The target is the ribosomal processing cysteine protease Prp from Anaerococcus.

Target sequence: MINVDLLIKEGRTVGYEIRGHADFAEHGTDIVCSAVTILAYTCINTLDKYVTDVDFIDDGDILKLKTCENSKEVDVVFDYFETGIQTLLGNYSDYVKLNYKET

Starting antibody Fv, with its heavy chain (HC) and light chain (LC) each numbered sequentially: VH: EVQLVESGGGLVQPGRSLRLSCTASGFLFRVYPMDWVRQAPGKGLEWVAEIDNKANGYHTEYAESVKGRFTISRDDSKSIVYLQMNSLRTEDTALYYCTRQDLSDDDDDDEKAMGVWGKGTTVTVSS VL: DIQMTQSPSSVSASVGDRVTITCRASQSISNNLNWYQQKPGKAPKLLIYKASSLHSGVPSRFSGSGSGTDFTLTISSLQPEDFASYFCQQSYSYPWTFGGGTKVEME

This is the structural model for those sequences.
Amino acid sequence: MINVDLLIKEGRTVGYEIRGHADFAEHGTDIVCSAVTILAYTCINTLDKYVTDVDFIDDGDILKLKTCENSKEVDVVFDYFETGIQTLLGNYSDYVKLNYKET
Amino acid sequence: EVQLVESGGGLVQPGRSLRLSCTASGFLFRVYPMDWVRQAPGKGLEWVAEIDNKANGYHTEYAESVKGRFTISRDDSKSIVYLQMNSLRTEDTALYYCTRQDLSDDDDDDEKAMGVWGKGTTVTVSS
Amino acid sequence: DIQMTQSPSSVSASVGDRVTITCRASQSISNNLNWYQQKPGKAPKLLIYKASSLHSGVPSRFSGSGSGTDFTLTISSLQPEDFASYFCQQSYSYPWTFGGGTKVEME
Repeated sequence: MINVDLLIKEGRTVGYEIRGHADFAEHGTDIVCSAVTILAYTCINTLDKYVTDVDFIDDGDILKLKTCENSKEVDVVFDYFETGIQTLLGNYSDYVKLNYKET
Repeated sequence: EVQLVESGGGLVQPGRSLRLSCTASGFLFRVYPMDWVRQAPGKGLEWVAEIDNKANGYHTEYAESVKGRFTISRDDSKSIVYLQMNSLRTEDTALYYCTRQDLSDDDDDDEKAMGVWGKGTTVTVSS
Repeated sequence: DIQMTQSPSSVSASVGDRVTITCRASQSISNNLNWYQQKPGKAPKLLIYKASSLHSGVPSRFSGSGSGTDFTLTISSLQPEDFASYFCQQSYSYPWTFGGGTKVEME
């Protein structure tokens, strides 16, 4: 099970925390892990084009991304990421979960 | 500012229908579970229905007293929660509140507290 | 359904008094207990969630305790704005259920 938490502050998405992406033994799990991984890294790599201050941690157990910058571009990038995870939930809800956390 | 504004209440005869609306503003509506809670005149609070967010499949739950007669729904693009009330009975007479559940502030996903309330809309079911 | 029993149904108190309200669940609900305040003509306001956690903006004179079946809301020093009705609510299992309420009124 891959757990995706979107971090919410003052009515905006400000980051994500992703756990469980390293525990894959089944064929369907490999596909979901790859999809979540590309969504997570595309999110950070796209944010780097629009913001100067991004906190990112990949310690092998968790991916964490957080930014204090607010803009329309940041909102769209996180909306894209959220939509990507929701698209996965349509067919792979046994392998990925999406939650929202207040920070 | 965070607001919930209910509308659509009124006086109706038993057996008729009403549709309540709750317009949300000032927060990221699509991520929150939403509820309806009612309060009969001079009485306590009664939970009526809940609809979860899209990530949880818009899952719905109902109080037994309204199951099969009431339908909760939401439109995330408009930030509106609806309560379709069919086959109304006199015991449905109440002030109906729209509520927003708080999000979890830790790794525990079991928080089910209603942190934001509207002012309510009155439904009176009478001959 | 989980029944929530509040006591007392009303209490007369003066400003500065310590007020204690209890709530009992008909089965264990762990710490899944919320407390609300309702003033006449107003919507309820969340005070306490998860039995003991203070909701944002709630004064520290409010505190909650308990787990399992027995829960307590305490107002350490009653203020004029605290005269209201108080409701507990369990969030352990559907349907969510409220206690019958406790009215705190001026002596």

The structures and binding effects here are model predictions, so experiments might tell a different story.

Problem: True or false: combining HC L28→N, K54→Y and L103→E strengthens binding?

Solution: False; predicted binding is far weaker. In the starting design, HC L28 rests against target G11, HC K54 against target Q86, and HC L103 against target I8 and Y100. The variant cannot be placed reliably on the target. Making two hydrophobic contacts polar is a plausible cause, though no substitution can be singled out.

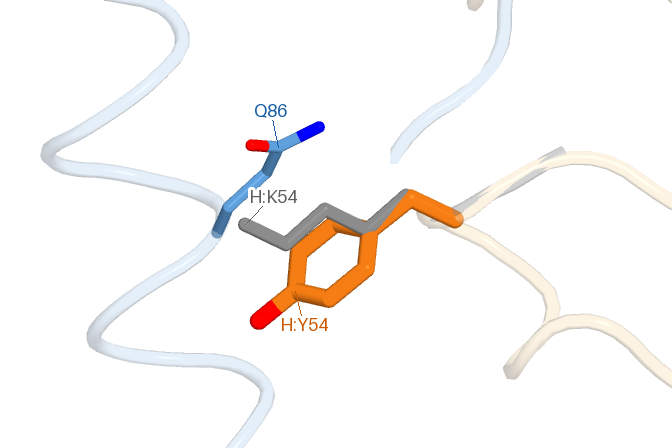
HC K54→Y near target Q86, overlaid on the earlier pose, with the old side chain gray, the new one orange and target residues blue. Each close-up shows one of several predicted models, with close polar atoms joined by dashes; the text goes by what most predictions agree on, which may be fewer bonds.

Problem: Should LC N32→Y be considered a gain-of-binding variant?

Solution: No, predicted binding is about the same. Neither asparagine nor tyrosine makes a lasting target contact from this CDR-L1 position, so the starting design remains the current lead.

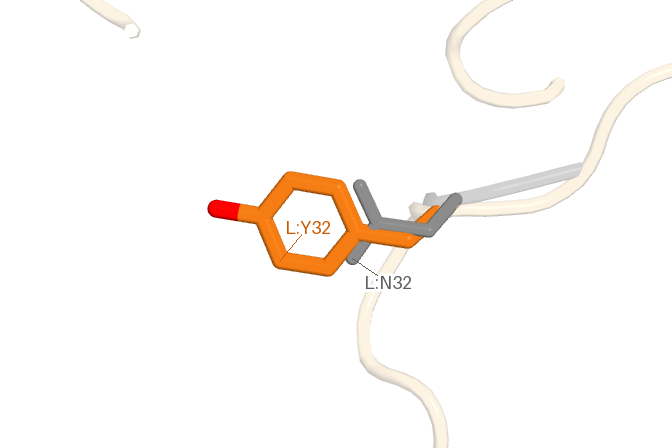
LC N32→Y, with no target residue close enough to draw.

Problem: How does the combination of HC A55→Y, S104→D and D105→S rate?

Solution: Very harmful, according to the prediction. In the current lead, HC A55 nestles against target L98, HC S104 shares a backbone hydrogen bond with target E102, and HC D105 grazes that same glutamate. No convincing complex forms after the substitutions, and this variant alone cannot separate their effects.

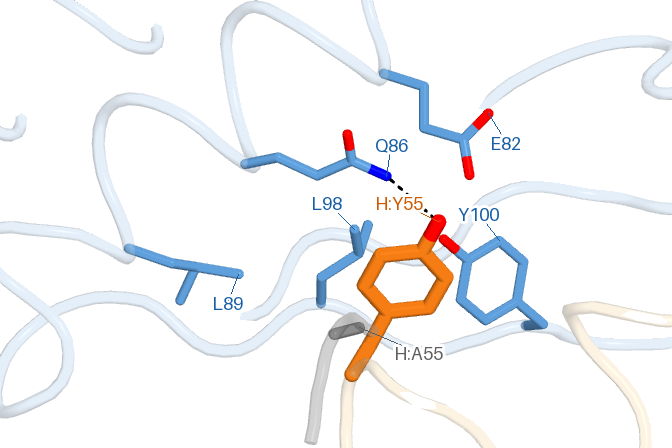
HC A55→Y with target E82, Q86, L89, L98 and Y100.

Problem: Would HC Y32→V be a step backward?

Solution: No, the prediction is more like standing still, and the substitution is not kept. This CDR-H1 tyrosine hydrogen-bonds to target E102, whereas valine makes no consistent contact. The bond apparently contributes little, perhaps because water can satisfy both partners just as well.

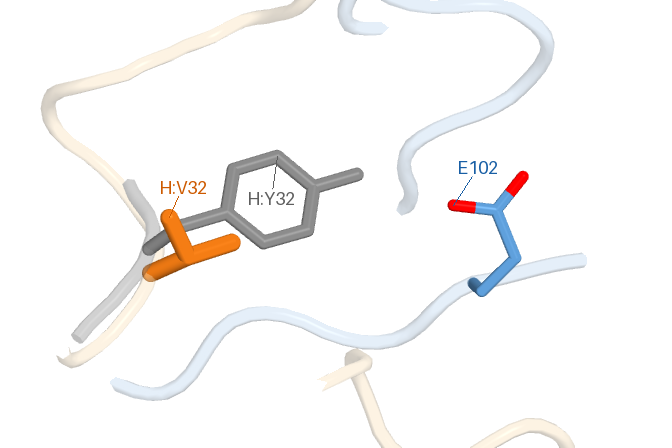
HC Y32→V beside target E102.

Problem: Would HC A55→Y alone hurt how this binder sticks?

Solution: Yes, it is predicted to hurt badly. Alanine in CDR-H2 fits against target L98, but with tyrosine there is no dependable binding arrangement. The ring probably needs more room than this spot between the target's helix and strand offers. This substitution would be enough to explain the earlier triple's result.

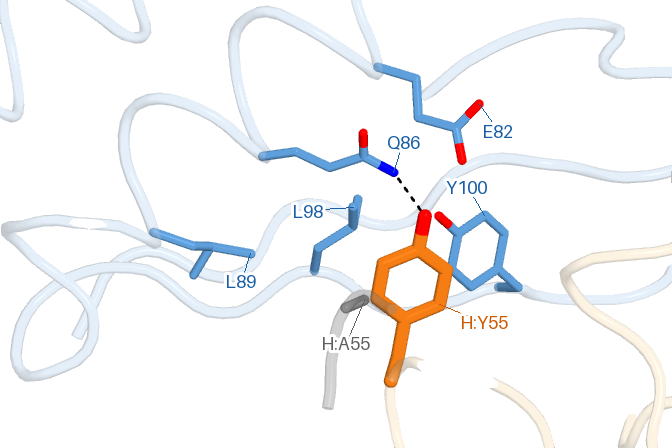
HC A55→Y among target E82, Q86, L89, L98 and Y100.

Problem: Does HC K54→Q tend to improve or spoil binding?

Solution: It seems to do neither in the model, so lysine stays. Both side chains lie against Q86 on the target's helix, which suggests that this CDR-H2 contact does not need a positive charge.

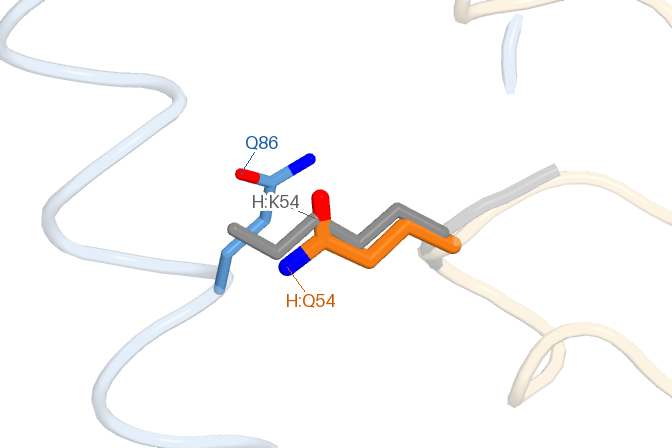
HC K54→Q beside target Q86.

Problem: True or false: HC A55→Y, Y58→L and S104→D together strengthen binding?

Solution: False; computed binding gets far weaker. HC Y58 has no regular target contact to lose, while HC A55 and S104 engage target L98 and E102. The variant finds no reliable fit. Tyrosine at HC 55 does that by itself, so we learn little about the other two substitutions.

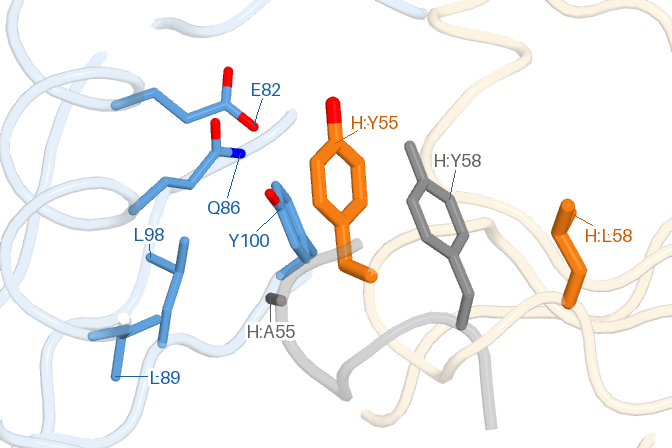
HC A55→Y and Y58→L with target E82, Q86, L89, L98 and Y100.

Problem: Do HC R30→G, L103→W and D109→M make a gain-of-binding variant?

Solution: No, a large loss is predicted, with no trustworthy placement on the target. Glycine cannot make the salt bridges from HC R30 to target D79 and E82, and tryptophan may be too bulky where HC L103 meets target I8 and Y100. HC D109 has no persistent contact, so the first two are the likelier causes.

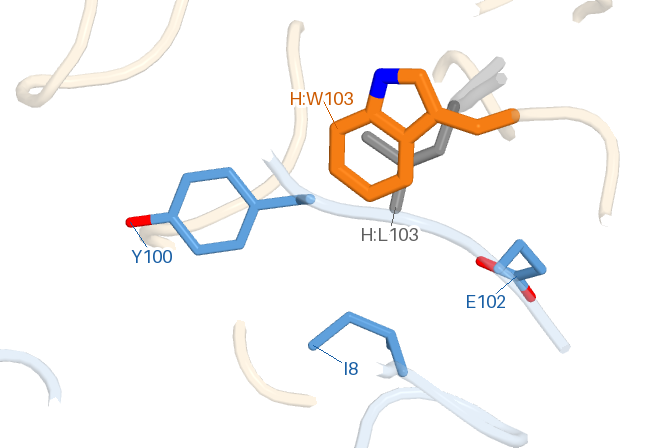
HC L103→W with target I8, Y100 and E102.

Problem: How does HC V31→L rate as a modification?

Solution: Most likely very harmful, the model says. This CDR-H1 valine sits against target Y100, and with leucine the binder no longer settles into a clear position. Both residues are hydrophobic, so the trouble is probably shape: leucine reaches farther and branches at a different carbon.

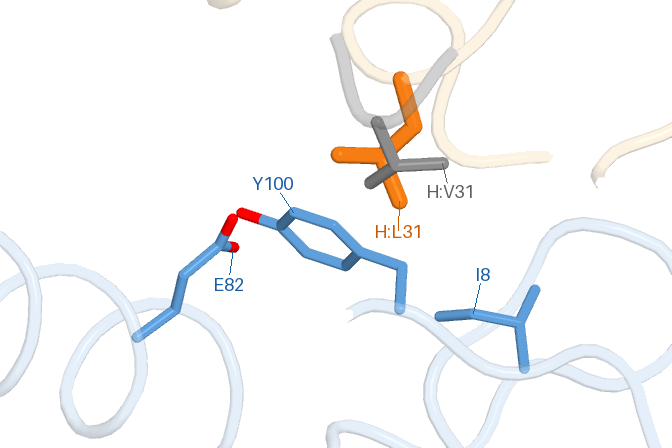
HC V31→L with target I8, E82 and Y100.

Problem: Would HC D105→T be a step backward?

Solution: No, it is a predicted step forward, and this variant becomes the current lead. Both residues only brush target E102, so the contacts do not explain the gain. One possibility is that removing a negative charge from the very acidic CDR-H3 eases repulsion from that glutamate.

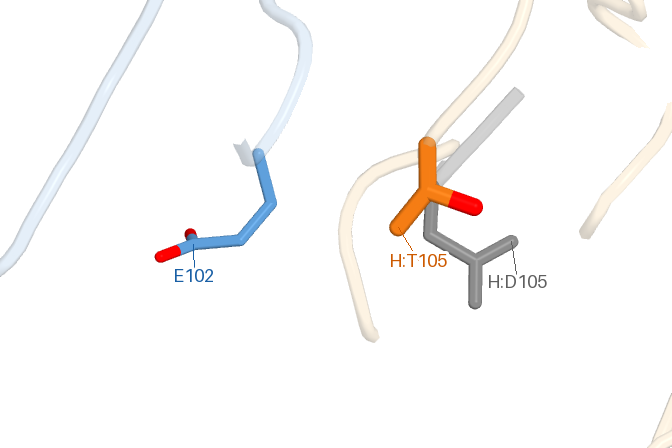
HC D105→T near target E102.

Problem: Would HC S104→I hurt the binder's hold on the target?

Solution: Yes, it is predicted to hurt, so serine stays. Isoleucine preserves the backbone hydrogen bond to target E102 but loses the packing that serine has with target K101 in the current lead. HC L28 also loses touch with target G11. A bulkier residue may shift how the binder sits even while the backbone bond holds.

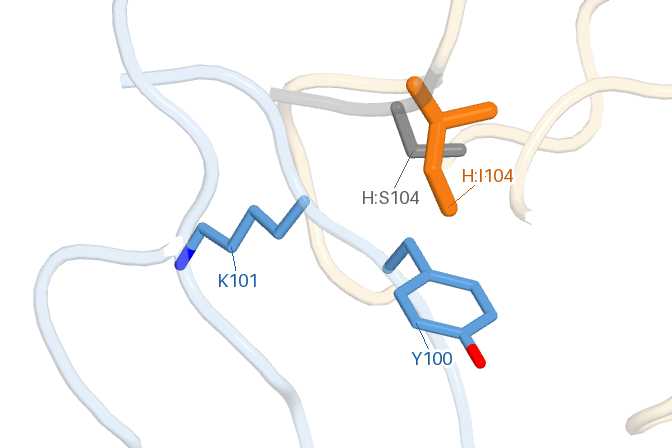
HC S104→I with target Y100 and K101.

Problem: Does HC R30→H tend to improve or spoil binding?

Solution: It improves predicted binding and joins HC D105→T in the current lead. Arginine's salt bridge to target E82 gives way to a hydrogen bond and packing against the same helix residue, while nearby HC L28 gains contact with target R12. The compact ring may let CDR-H1 sit more snugly, outweighing the lost charge pairing.

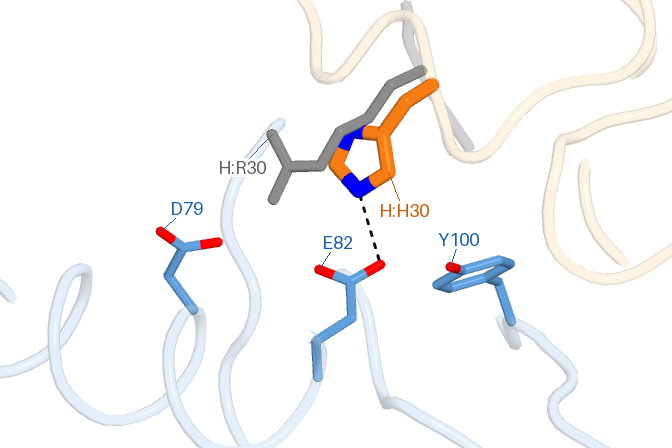
HC R30→H with target D79, E82 and Y100.

Problem: True or false: combining HC L28→Y, S104→F and D107→E strengthens binding?

Solution: False; modelled binding is far weaker. Tyrosine at HC 28 keeps target G11 and R12 but loses I8. Phenylalanine at HC 104 gives up the backbone bond to target E102 and merely skims K101. Glutamate at HC 107 keeps a salt bridge to target R19 and adds packing with K101, but trades one acidic neighbor, target D5, for another, E17. HC N53 and L103 also let go of target Y100 and I8, respectively. The damage is widespread and cannot be assigned to one substitution.

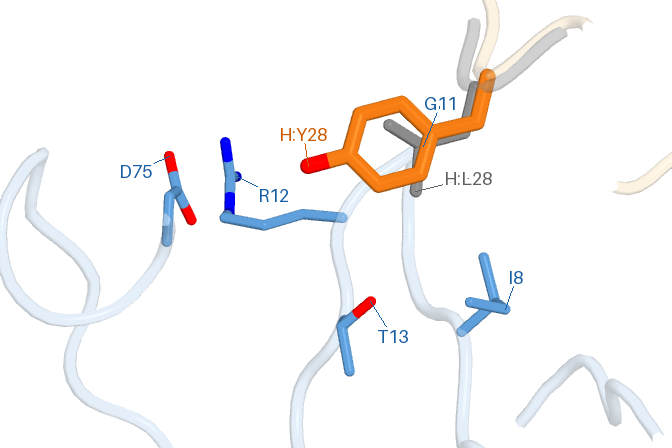
HC L28→Y with target I8, G11, R12, T13 and D75.

Problem: Should HC A55→N with S104→H and D107→G count as a gain-of-binding variant?

Solution: No, predicted binding falls sharply. Asparagine at HC 55 adds a hydrogen bond to the backbone of target L98 but loses alanine's contact with target Y100. HC L28 gains a backbone bond to target G11 and packing with T13. However, HC 104 loses its backbone bond to target E102, HC 107 its salt bridge to target R19, and HC K54 its contact with target Q86. The new interactions apparently cannot cover those losses.

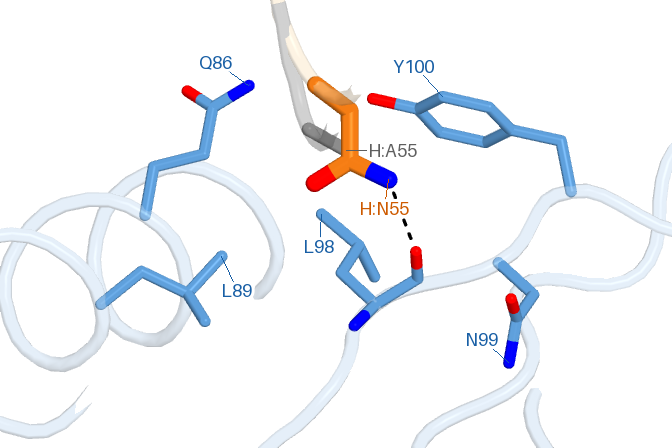
HC A55→N with target Q86, L89, L98, N99 and Y100.

Problem: How do HC Y32→F, N53→F and S104→R rate together?

Solution: Harmful, by the prediction. Phenylalanine at HC 53 keeps target Y100 and adds N99, while arginine at HC 104 keeps the backbone bond and adds a salt bridge to target D5. Against that, HC 32 loses its faint contacts with target I8 and E102, HC L28 parts from target R12, and HC K54 from target Q86. The local gains may come at the expense of overall fit.

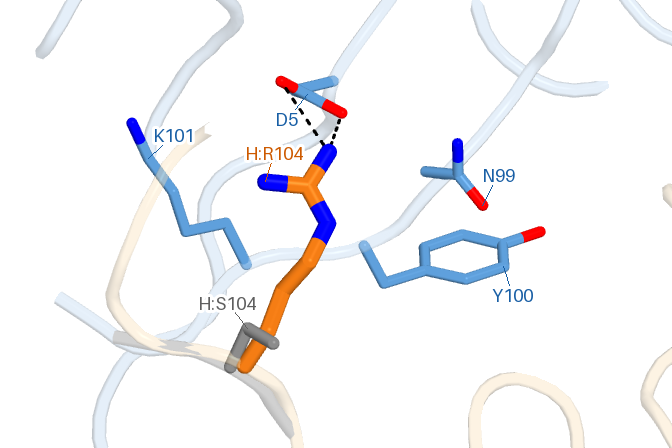
HC S104→R with target D5, N99, Y100 and K101.

Problem: Would HC P33→A, HC D102→P and LC W96→F be a step backward?

Solution: No, they are a computed step forward, and all three enter the current lead. These positions, in CDR-H1, CDR-H3 and CDR-L3, make no sustained target contact before or after, so contacts offer no explanation. The substitutions may help shape the binding loops, but the credit belongs to the group.

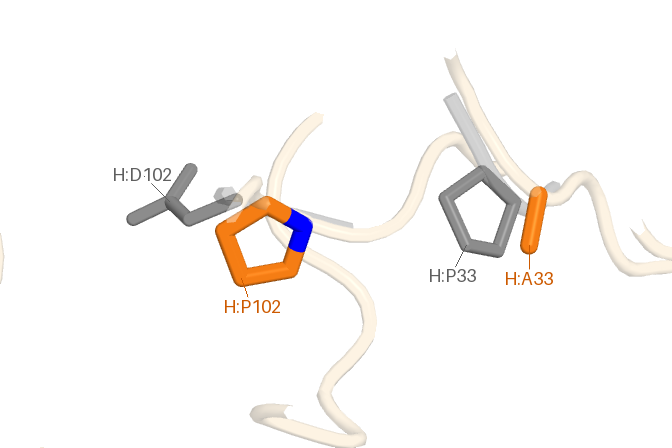
HC P33→A and D102→P, with no target residue close enough to draw.

Problem: Would HC A55→Y hurt binding in the current lead?

Solution: Yes, it is predicted to hurt severely, and alanine stays. Alanine here touches target L98 and Y100, while tyrosine again leaves no credible complex. The changes elsewhere do not appear to have made room for it.

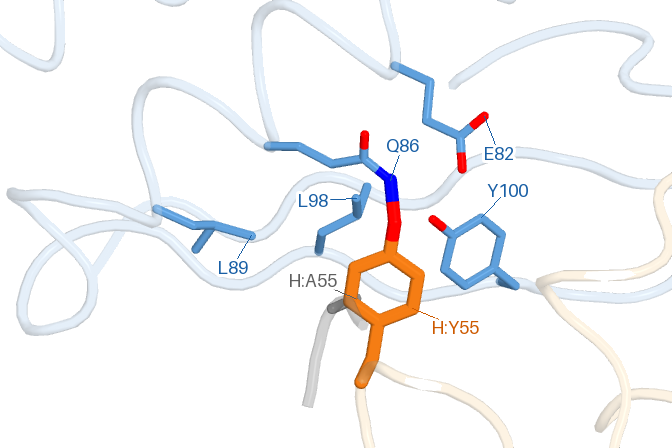
HC A55→Y alongside target E82, Q86, L89, L98 and Y100.

The best design overall carries HC R30→H, P33→A, D102→P and D105→T, plus LC W96→F. It is predicted to bind far better than the starting design, with a confidently modelled interface.

Final sequence: VH: EVQLVESGGGLVQPGRSLRLSCTASGFLFHVYAMDWVRQAPGKGLEWVAEIDNKANGYHTEYAESVKGRFTISRDDSKSIVYLQMNSLRTEDTALYYCTRQPLSTDDDDDEKAMGVWGKGTTVTVSS VL: DIQMTQSPSSVSASVGDRVTITCRASQSISNNLNWYQQKPGKAPKLLIYKASSLHSGVPSRFSGSGSGTDFTLTISSLQPEDFASYFCQQSYSYPFTFGGGTKVEME

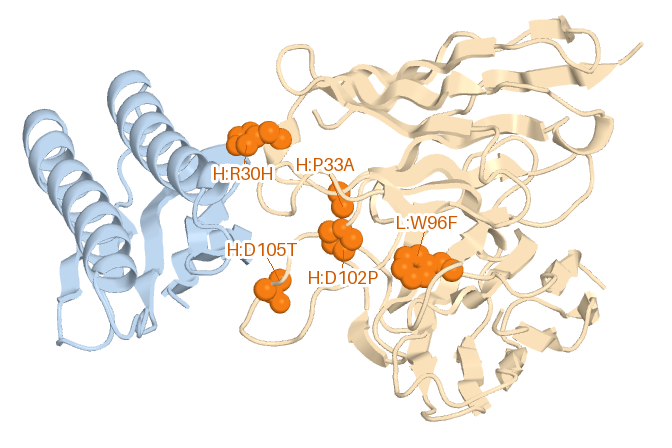
The final complex, with the target pale blue, the binder pale orange and side chains that differ from the start as orange spheres.

So what does this target want? The predictions favor a close heavy-chain fit against its strands and neighboring helix. Modest hydrophobic side chains do much of the work: HC L28 on target I8, G11 and R12, HC V31 on target Y100, HC A55 on target L98 and Y100, and HC L103 on target I8 and E102. The evidence is clearest for keeping valine at HC 31 and alanine at HC 55, since the leucines are changed only in combinations.

Among the polar contacts, the predictions favor histidine at HC 30 facing target E82, and a small serine at HC 104, whose backbone pairs with target E102. HC N53 rests on target Y100, and either lysine or glutamine serves at HC 54 against target Q86. At the margins, they favor threonine over aspartate at HC 105, along with HC A33, HC P102 and LC F96 as a set.

The main thing the predictions warn against is added bulk at HC 31, 55 and 104. They also suggest that a new hydrogen bond or salt bridge is a poor trade when the surrounding contacts come loose.